Biochemist: The target is archaeal elongation factor 1-beta, with this sequence: MSSGGGRVYVVARVFPKGIEVNLEELKKKIGEVLPKEFQLVKIEEEPIAFGLKALKVHVVIPEETTGGTEPLERAISSIDDVSQVEVIYITRMFV

The starting binder is a nanobody: EVQLVESGGGVVQPGGSLRLSCAASGSISDIVAMYWYRQAAGIERELIATIFVTGATEYVDSVKGRFTISRDNSENTMYLQMNSLRAEDTGLYYCAADTFRDYQLRGYWGQGTLVTVSS

Predicted complex (target, then binder):
Amino acid sequence: MSSGGGRVYVVARVFPKGIEVNLEELKKKIGEVLPKEFQLVKIEEEPIAFGLKALKVHVVIPEETTGGTEPLERAISSIDDVSQVEVIYITRMFV
Amino acid sequence: EVQLVESGGGVVQPGGSLRLSCAASGSISDIVAMYWYRQAAGIERELIATIFVTGATEYVDSVKGRFTISRDNSENTMYLQMNSLRAEDTGLYYCAADTFRDYQLRGYWGQGTLVTVSS
């Protein structure tokens, strides 16, 4: 099995501060704050409770990123409209 | 499930050009990255170019400036433009892809297309 470039696939759950947060604007801000070496794959909306939706953010990052997923979490958390960031999935890319 | 079919291989003189194609079908919306690999006789398969779903690309040093990976969004086809070909580029060229769905990352390979660079 050959390893294709030392990358990991990460899914982060992003909680907005409240239901009034414009999710389309938040998606744009997420794309803008990521380090250039991180590849944003997609962002999905996830209903969680009481009309609130979270965003599931799919990102490919270098396997040898200093601090692992911390830079991803820090970048997204820097956005004012974000309440919490939770990494829910990590796996090494197969090809 | 994704199927990958390469085409465009052939015989070319040193200094020439070829364009390889990789047609993807099936669950292509699940693709997160696509790749070109090559394998010369007696050598392990080598990753040479990557294109992410974002459009970002990466290359190994031996092909930088000579090879260009690209995608045609309308045809679900990836390309490898190979310029300034050398004898050392001879080999079997494979298309590969990673997909992500339902928290499962999976890899797929094509059958390969042969490139021969000879006078």

How does it sit on the target?

Structural biologist: It lies across the target's strands and C-terminal tail. Numbering each chain sequentially, without an antibody scheme, CDR3 residues F100, Y103 and L105 cover a patch around target Y9, V11, Y89 and T91, while binder D98 hydrogen-bonds to the tail's backbone at F94 and V95. Binder Y35, Y37, A96 and W109 surround target V95, and CDR2 lies near target R7, Q39 and V41. All the structures and binding outcomes here are computer predictions, not measurements.

Biochemist: The first step makes two substitutions in the binder, E58V and L105M. What happens?

Structural biologist: Predicted affinity rises, and this becomes the current lead, the base for each step until something outperforms it. In CDR2, valine gives up the glutamate's salt bridge to target R7. In CDR3, methionine meets the same target residues as leucine: Y9, T91, M93 and F94. Binder D98 gains contact with target F94, while binder Y103 loses target I88. Methionine's flexibility may help, but this step cannot separate the two substitutions.

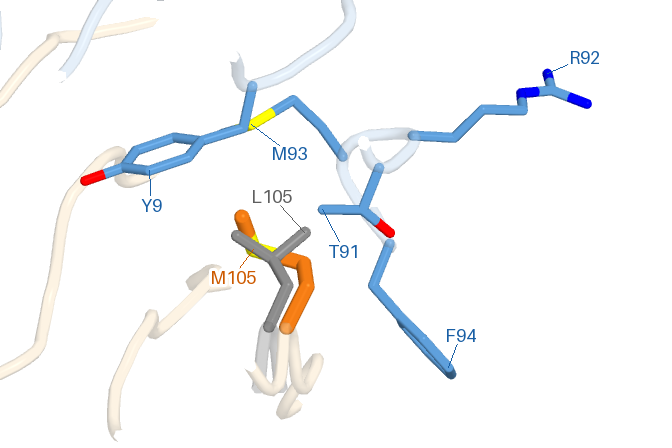
Binder L105M is shown near target Y9, T91, M93 and F94, with the old side chain gray, the new one orange and target residues blue. The close-ups each come from a single predicted structure, whose polar contacts are dashed; some don't hold up in repeat predictions, and the text doesn't count them.

Biochemist: What about A96K with Y103L, both in CDR3?

Structural biologist: The pair underperforms badly in silico. Binder A96 sits against target V95, and binder Y103 hydrogen-bonds to target K56 and rests on target Y89. The variant cannot be placed reliably, so its contacts are unknown. Lysine may crowd the tail, and leucine lacks tyrosine's ring and hydroxyl, so either could be responsible.

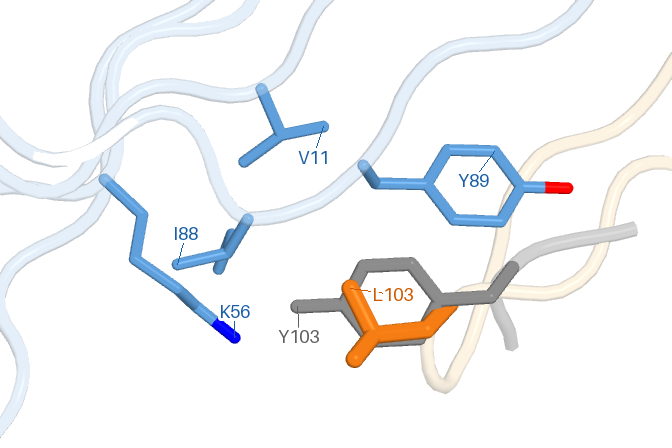
Binder Y103L is shown with target V11, K56, I88 and Y89.

Biochemist: And T54S, in CDR2?

Structural biologist: Predicted affinity is essentially unchanged, so the current lead stays. Threonine only grazes target Q39, L40 and V41, and serine grazes the first two. The missing methyl group seems to matter little here.

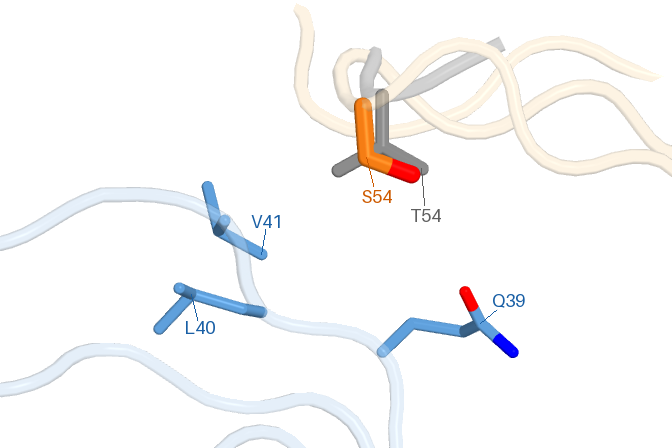
Binder T54S is shown beside target Q39, L40 and V41.

Biochemist: How do Y103W and G107L fare together?

Structural biologist: They underperform in silico. Tryptophan covers target V11, I88 and Y89 and keeps the backbone hydrogen bond to Y89, but loses the bond to target K56. Further along CDR3, leucine rests on target F94, which glycine only brushes. Binder T54 gains a hydrogen bond to target Q39, yet target V95 loses its packing with binder Y37 and A96 and its bond to binder D98. Those losses may outweigh the gains.

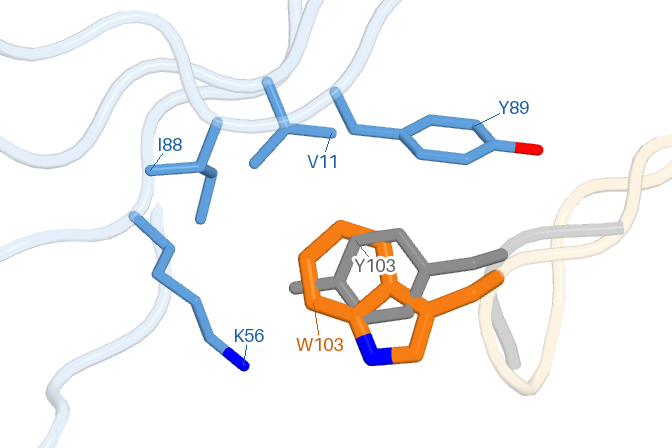
Binder Y103W is shown with target V11, K56, I88 and Y89.

Biochemist: What do V53I and D98G do?

Structural biologist: Predicted affinity falls. At CDR2 position 53, either side chain only skims target V41. Glycine at 98, however, removes the hydrogen bonds to the backbone of target F94 and V95, along with the aspartate's packing. Binder Y35 and W109 pick up contacts with target F94, apparently without compensating. I suspect D98G, though it isn't isolated.

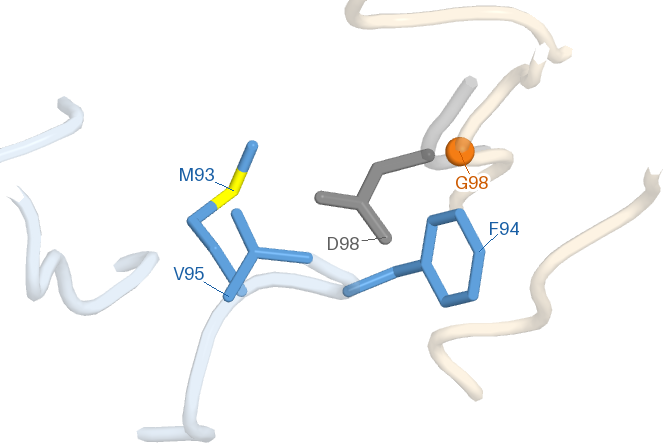
Binder D98G is shown against target M93, F94 and V95.

Biochemist: And D98E alone?

Structural biologist: It also underperforms in silico. Glutamate keeps the charge, the contacts with target M93, F94 and V95, and the bond to the F94 backbone, but loses the bond to V95. Binder M105 also loses target M93. One extra methylene probably puts the carboxylate out of position to reach both backbone groups.

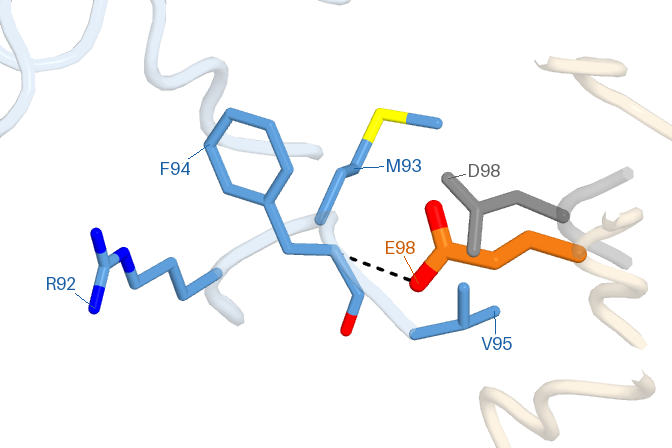
Binder D98E is shown with target R92, M93, F94 and V95.

Biochemist: What comes of Y108F, in CDR3?

Structural biologist: It is about level with the current lead in silico and isn't kept. Both rings make only glancing contact with target V95, so the hydroxyl appears dispensable.

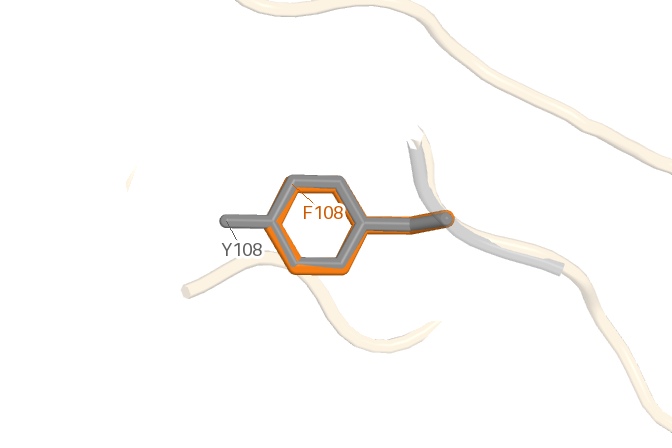
Binder Y108F is shown, with no target residue close enough to draw.

Biochemist: How about G107Q?

Structural biologist: Predicted affinity falls. Glutamine reaches target F94, and binder Y103 regains target I88, but binder Y35 and A96 lose target V95, and binder F52 loses target R7. As with leucine, a side chain at 107 seems to disturb how the tail sits in this lead.

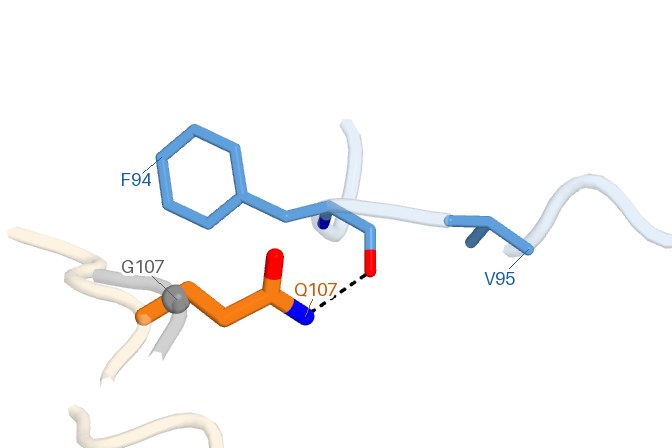
Binder G107Q is shown beside target F94 and V95.

Biochemist: And Y108R?

Structural biologist: Here predicted affinity falls sharply, and no dependable binding arrangement emerges. The tyrosine's faint contact with target V95 doesn't explain that. Since phenylalanine is tolerated, the ring may support the shape of CDR3, or the added charge may be disruptive.

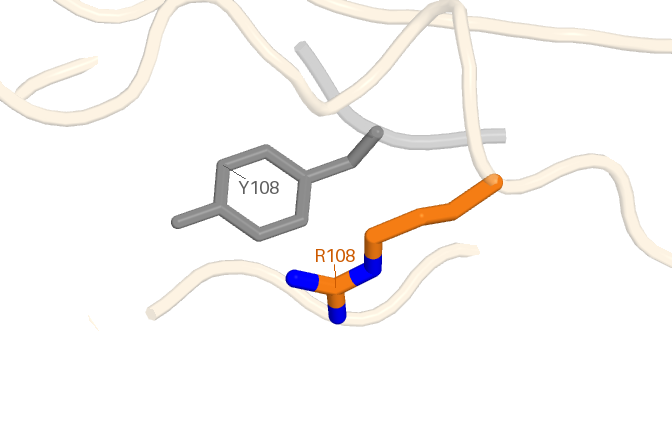
Binder Y108R is laid onto the earlier design's pose, with no target residue close enough to draw.

Biochemist: What happens with F52R and F100W?

Structural biologist: The variant underperforms by a wide margin in silico. In CDR2, F52 lies against target R7, Q39 and V60, while in CDR3, F100 fits among target Y9, V11, H58 and Y89. The new placement is too uncertain to read. Arginine might be repelled by target R7, and tryptophan might be too bulky, but their effects can't be separated.

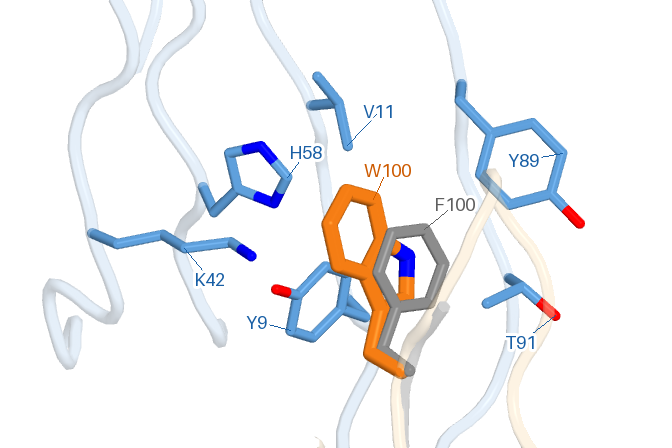
Binder F100W is laid onto the earlier design's pose, near target Y9, V11, H58 and Y89.

Biochemist: What if D98E comes with M105L?

Structural biologist: Predicted affinity falls. Glutamate again bonds to the backbone of target F94 but not V95, and now loses its packing on V95 too, as does binder A96. Leucine keeps target Y9, T91 and M93 but loses F94. Together they seem to hold the tail less well.

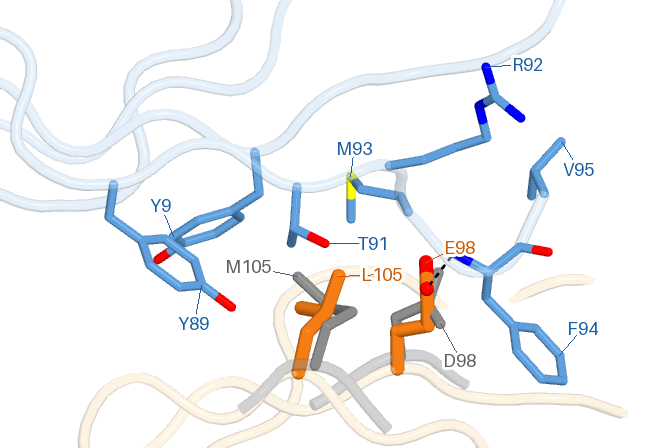
Binder M105L and D98E are shown with target Y9, T91, M93, F94 and V95.

Biochemist: And V32Q with A97T?

Structural biologist: That pair underperforms heavily in silico. In CDR1, valine spans target Y9 and V41, whereas glutamine keeps only Y9. In CDR3, position 97 merely trades a light touch on target V95 for one on F94. A polar amide may suit the hydrophobic spot poorly, but the contacts don't fully explain so large a drop.

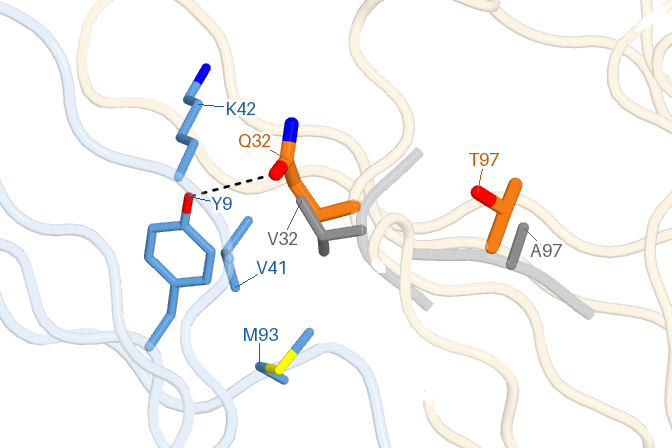
Binder V32Q and A97T are shown with target Y9, V41, K42 and M93.

Biochemist: How do A97V and F100D turn out?

Structural biologist: Predicted affinity falls steeply. Valine at 97 stays on the fringe of target V95. Aspartate at 100 keeps target Y9 but loses V11, H58 and Y89, and a new hydrogen bond from binder Y37 to the target V95 backbone brings no rescue. A short, charged group on a largely hydrophobic patch is the likelier cause.

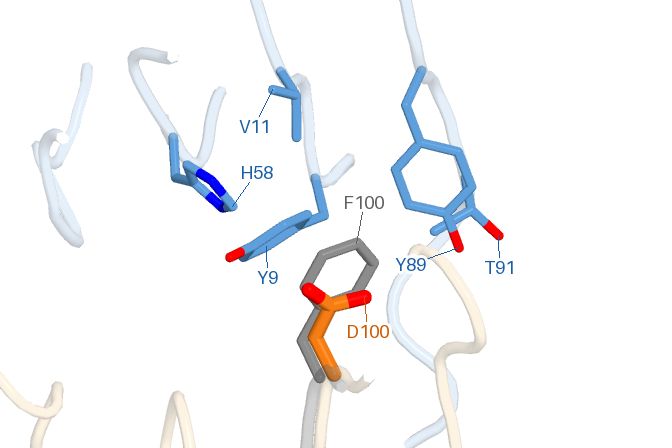
Binder F100D is shown among target Y9, V11, H58, Y89 and T91.

Biochemist: What does M105L do by itself?

Structural biologist: Restoring leucine underperforms in silico. It touches the same target residues as methionine, and binder Y103 regains target I88, but binder D98 loses both its hydrogen bond and its packing with target F94. This isolates a benefit of methionine, perhaps because its unbranched chain lets the tail settle against binder D98.

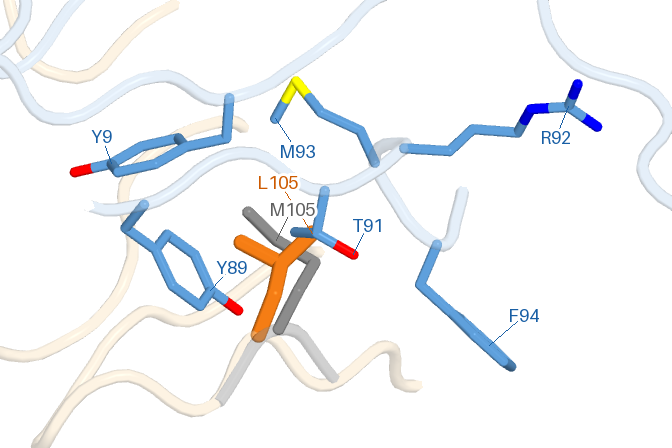
Binder M105L is shown near target Y9, T91, M93 and F94.

Biochemist: And F100V?

Structural biologist: There is a large fall in predicted affinity. Like aspartate, valine keeps target Y9 and loses V11, H58 and Y89. Binder Y37 gains a bond to the target V95 backbone and binder Y103 reaches target I88, but that isn't enough. Hydrophobicity alone seems insufficient at 100, where the ring's reach and flat shape probably matter.

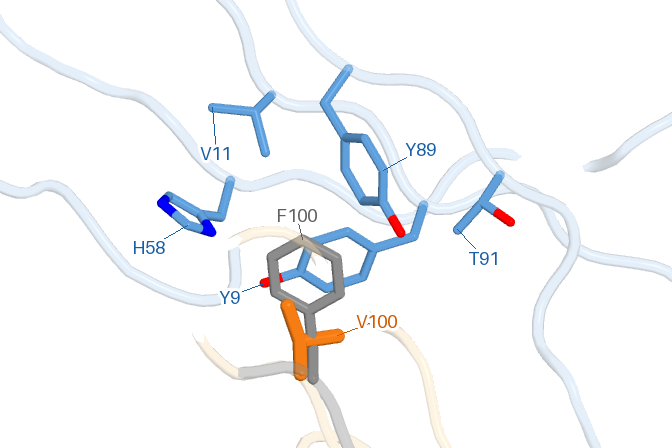
Binder F100V is shown among target Y9, V11, H58, Y89 and T91.

Biochemist: What about Y35G, in CDR1?

Structural biologist: It outperforms the current lead in silico and replaces it. Tyrosine presses against target V95, while glycine hardly reaches it. That valine leaves binder Y37, A96 and W109 for binder L47 and T50, and Y37 now hydrogen-bonds to the backbone of target F94. Removing the ring appears to open a new seat for the end of the tail.

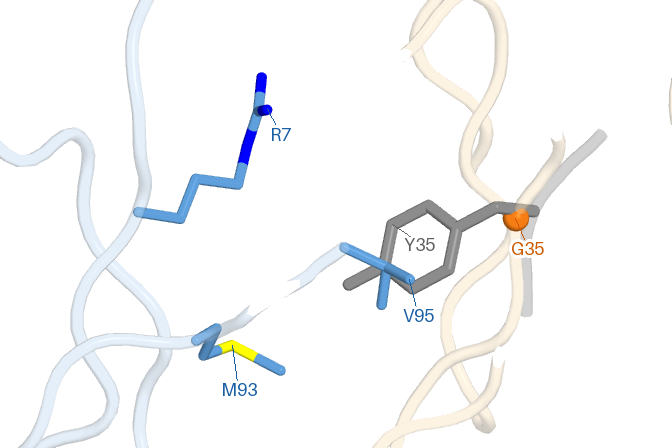
Binder Y35G is shown with target R7, M93 and V95.

Biochemist: On that lead, what do T54S and G107L do?

Structural biologist: Predicted affinity rises, and both are carried forward. Serine hydrogen-bonds to target Q39, which threonine only grazes, and leucine settles against target F94. Binder V53 and A56 also gain contact with target V41 and Q39, respectively. Earlier, T54S is neutral and G107L belongs to a losing pair. The reseated tail may now accommodate leucine, but Y103W is also absent here, and neither substitution can take sole credit.

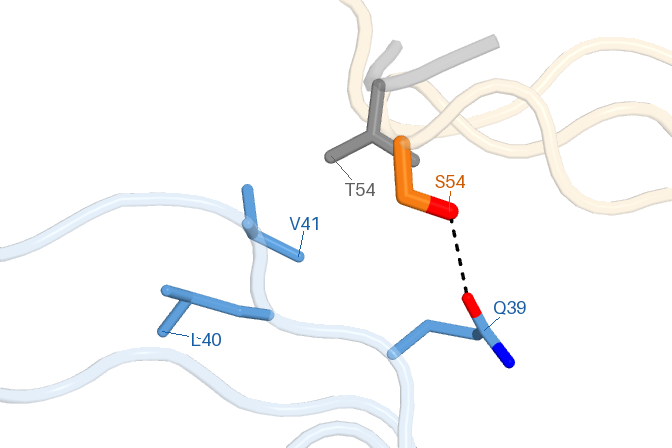
Binder T54S is shown beside target Q39, L40 and V41.

Biochemist: And A33P with S54D?

Structural biologist: They underperform severely in silico. In CDR1, proline turns alanine's faint contacts with target M93 and V95 into close packing, but aspartate loses serine's hydrogen bond to target Q39. Binder V32 and V53 both lose target V41, and target M93 exchanges binder D98 for V32. Proline may distort its loop, or the new charge may unsettle CDR2.

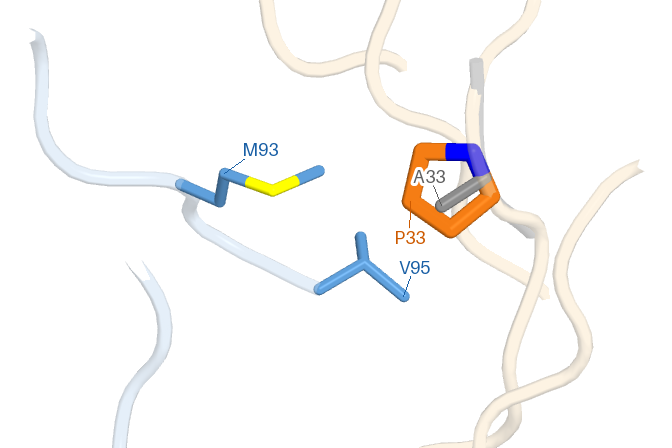
Binder A33P is shown against target M93 and V95.

Biochemist: Which design comes out best overall?

Structural biologist: The one carrying Y35G, T54S, E58V, L105M and G107L. It far outperforms the starting design in silico, and its interface is predicted with confidence. Its sequence is: EVQLVESGGGVVQPGGSLRLSCAASGSISDIVAMGWYRQAAGIERELIATIFVSGATVYVDSVKGRFTISRDNSENTMYLQMNSLRAEDTGLYYCAADTFRDYQMRLYWGQGTLVTVSS

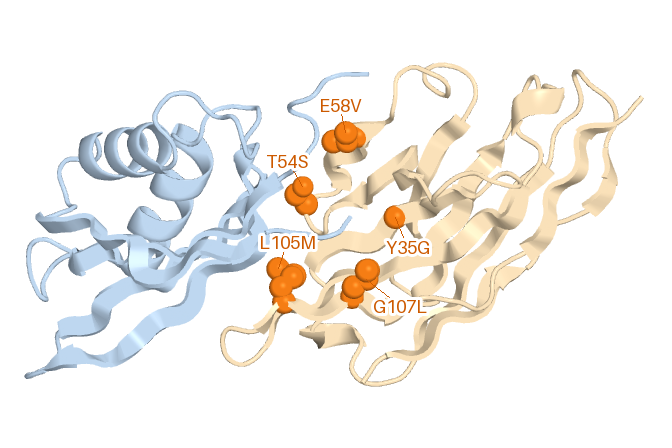
The final complex is shown with the target pale blue, the binder pale orange and side chains that differ from the start as orange spheres.

Biochemist: So what does this target want from a binder?

Structural biologist: On the strands, the predictions favor aromatic and hydrophobic cover. The clearest case is binder F100, against target Y9, V11, H58 and Y89. Binder Y103 adds a ring and a hydrogen bond to target K56, binder F52 covers target R7, Q39 and V60, and binder V32 spans target Y9 and V41, though those three change only in paired steps.

At the tail, they favor a short carboxylate at binder 98 to bond with the backbone of target F94 and V95, a flexible methionine at binder 105, and glycine at binder 35 to make room. In that setting, they also favor pairing serine at 54, for target Q39, with leucine at 107, for target F94.

They argue against shrinking binder F100, lengthening D98, or replacing the ring at 108 with arginine. Every step that puts a charge on a neutral position does far worse in silico, though most include a second substitution. Avoid, too, adding a contact at the cost of the tail's backbone hydrogen bonds or the packing on the strands.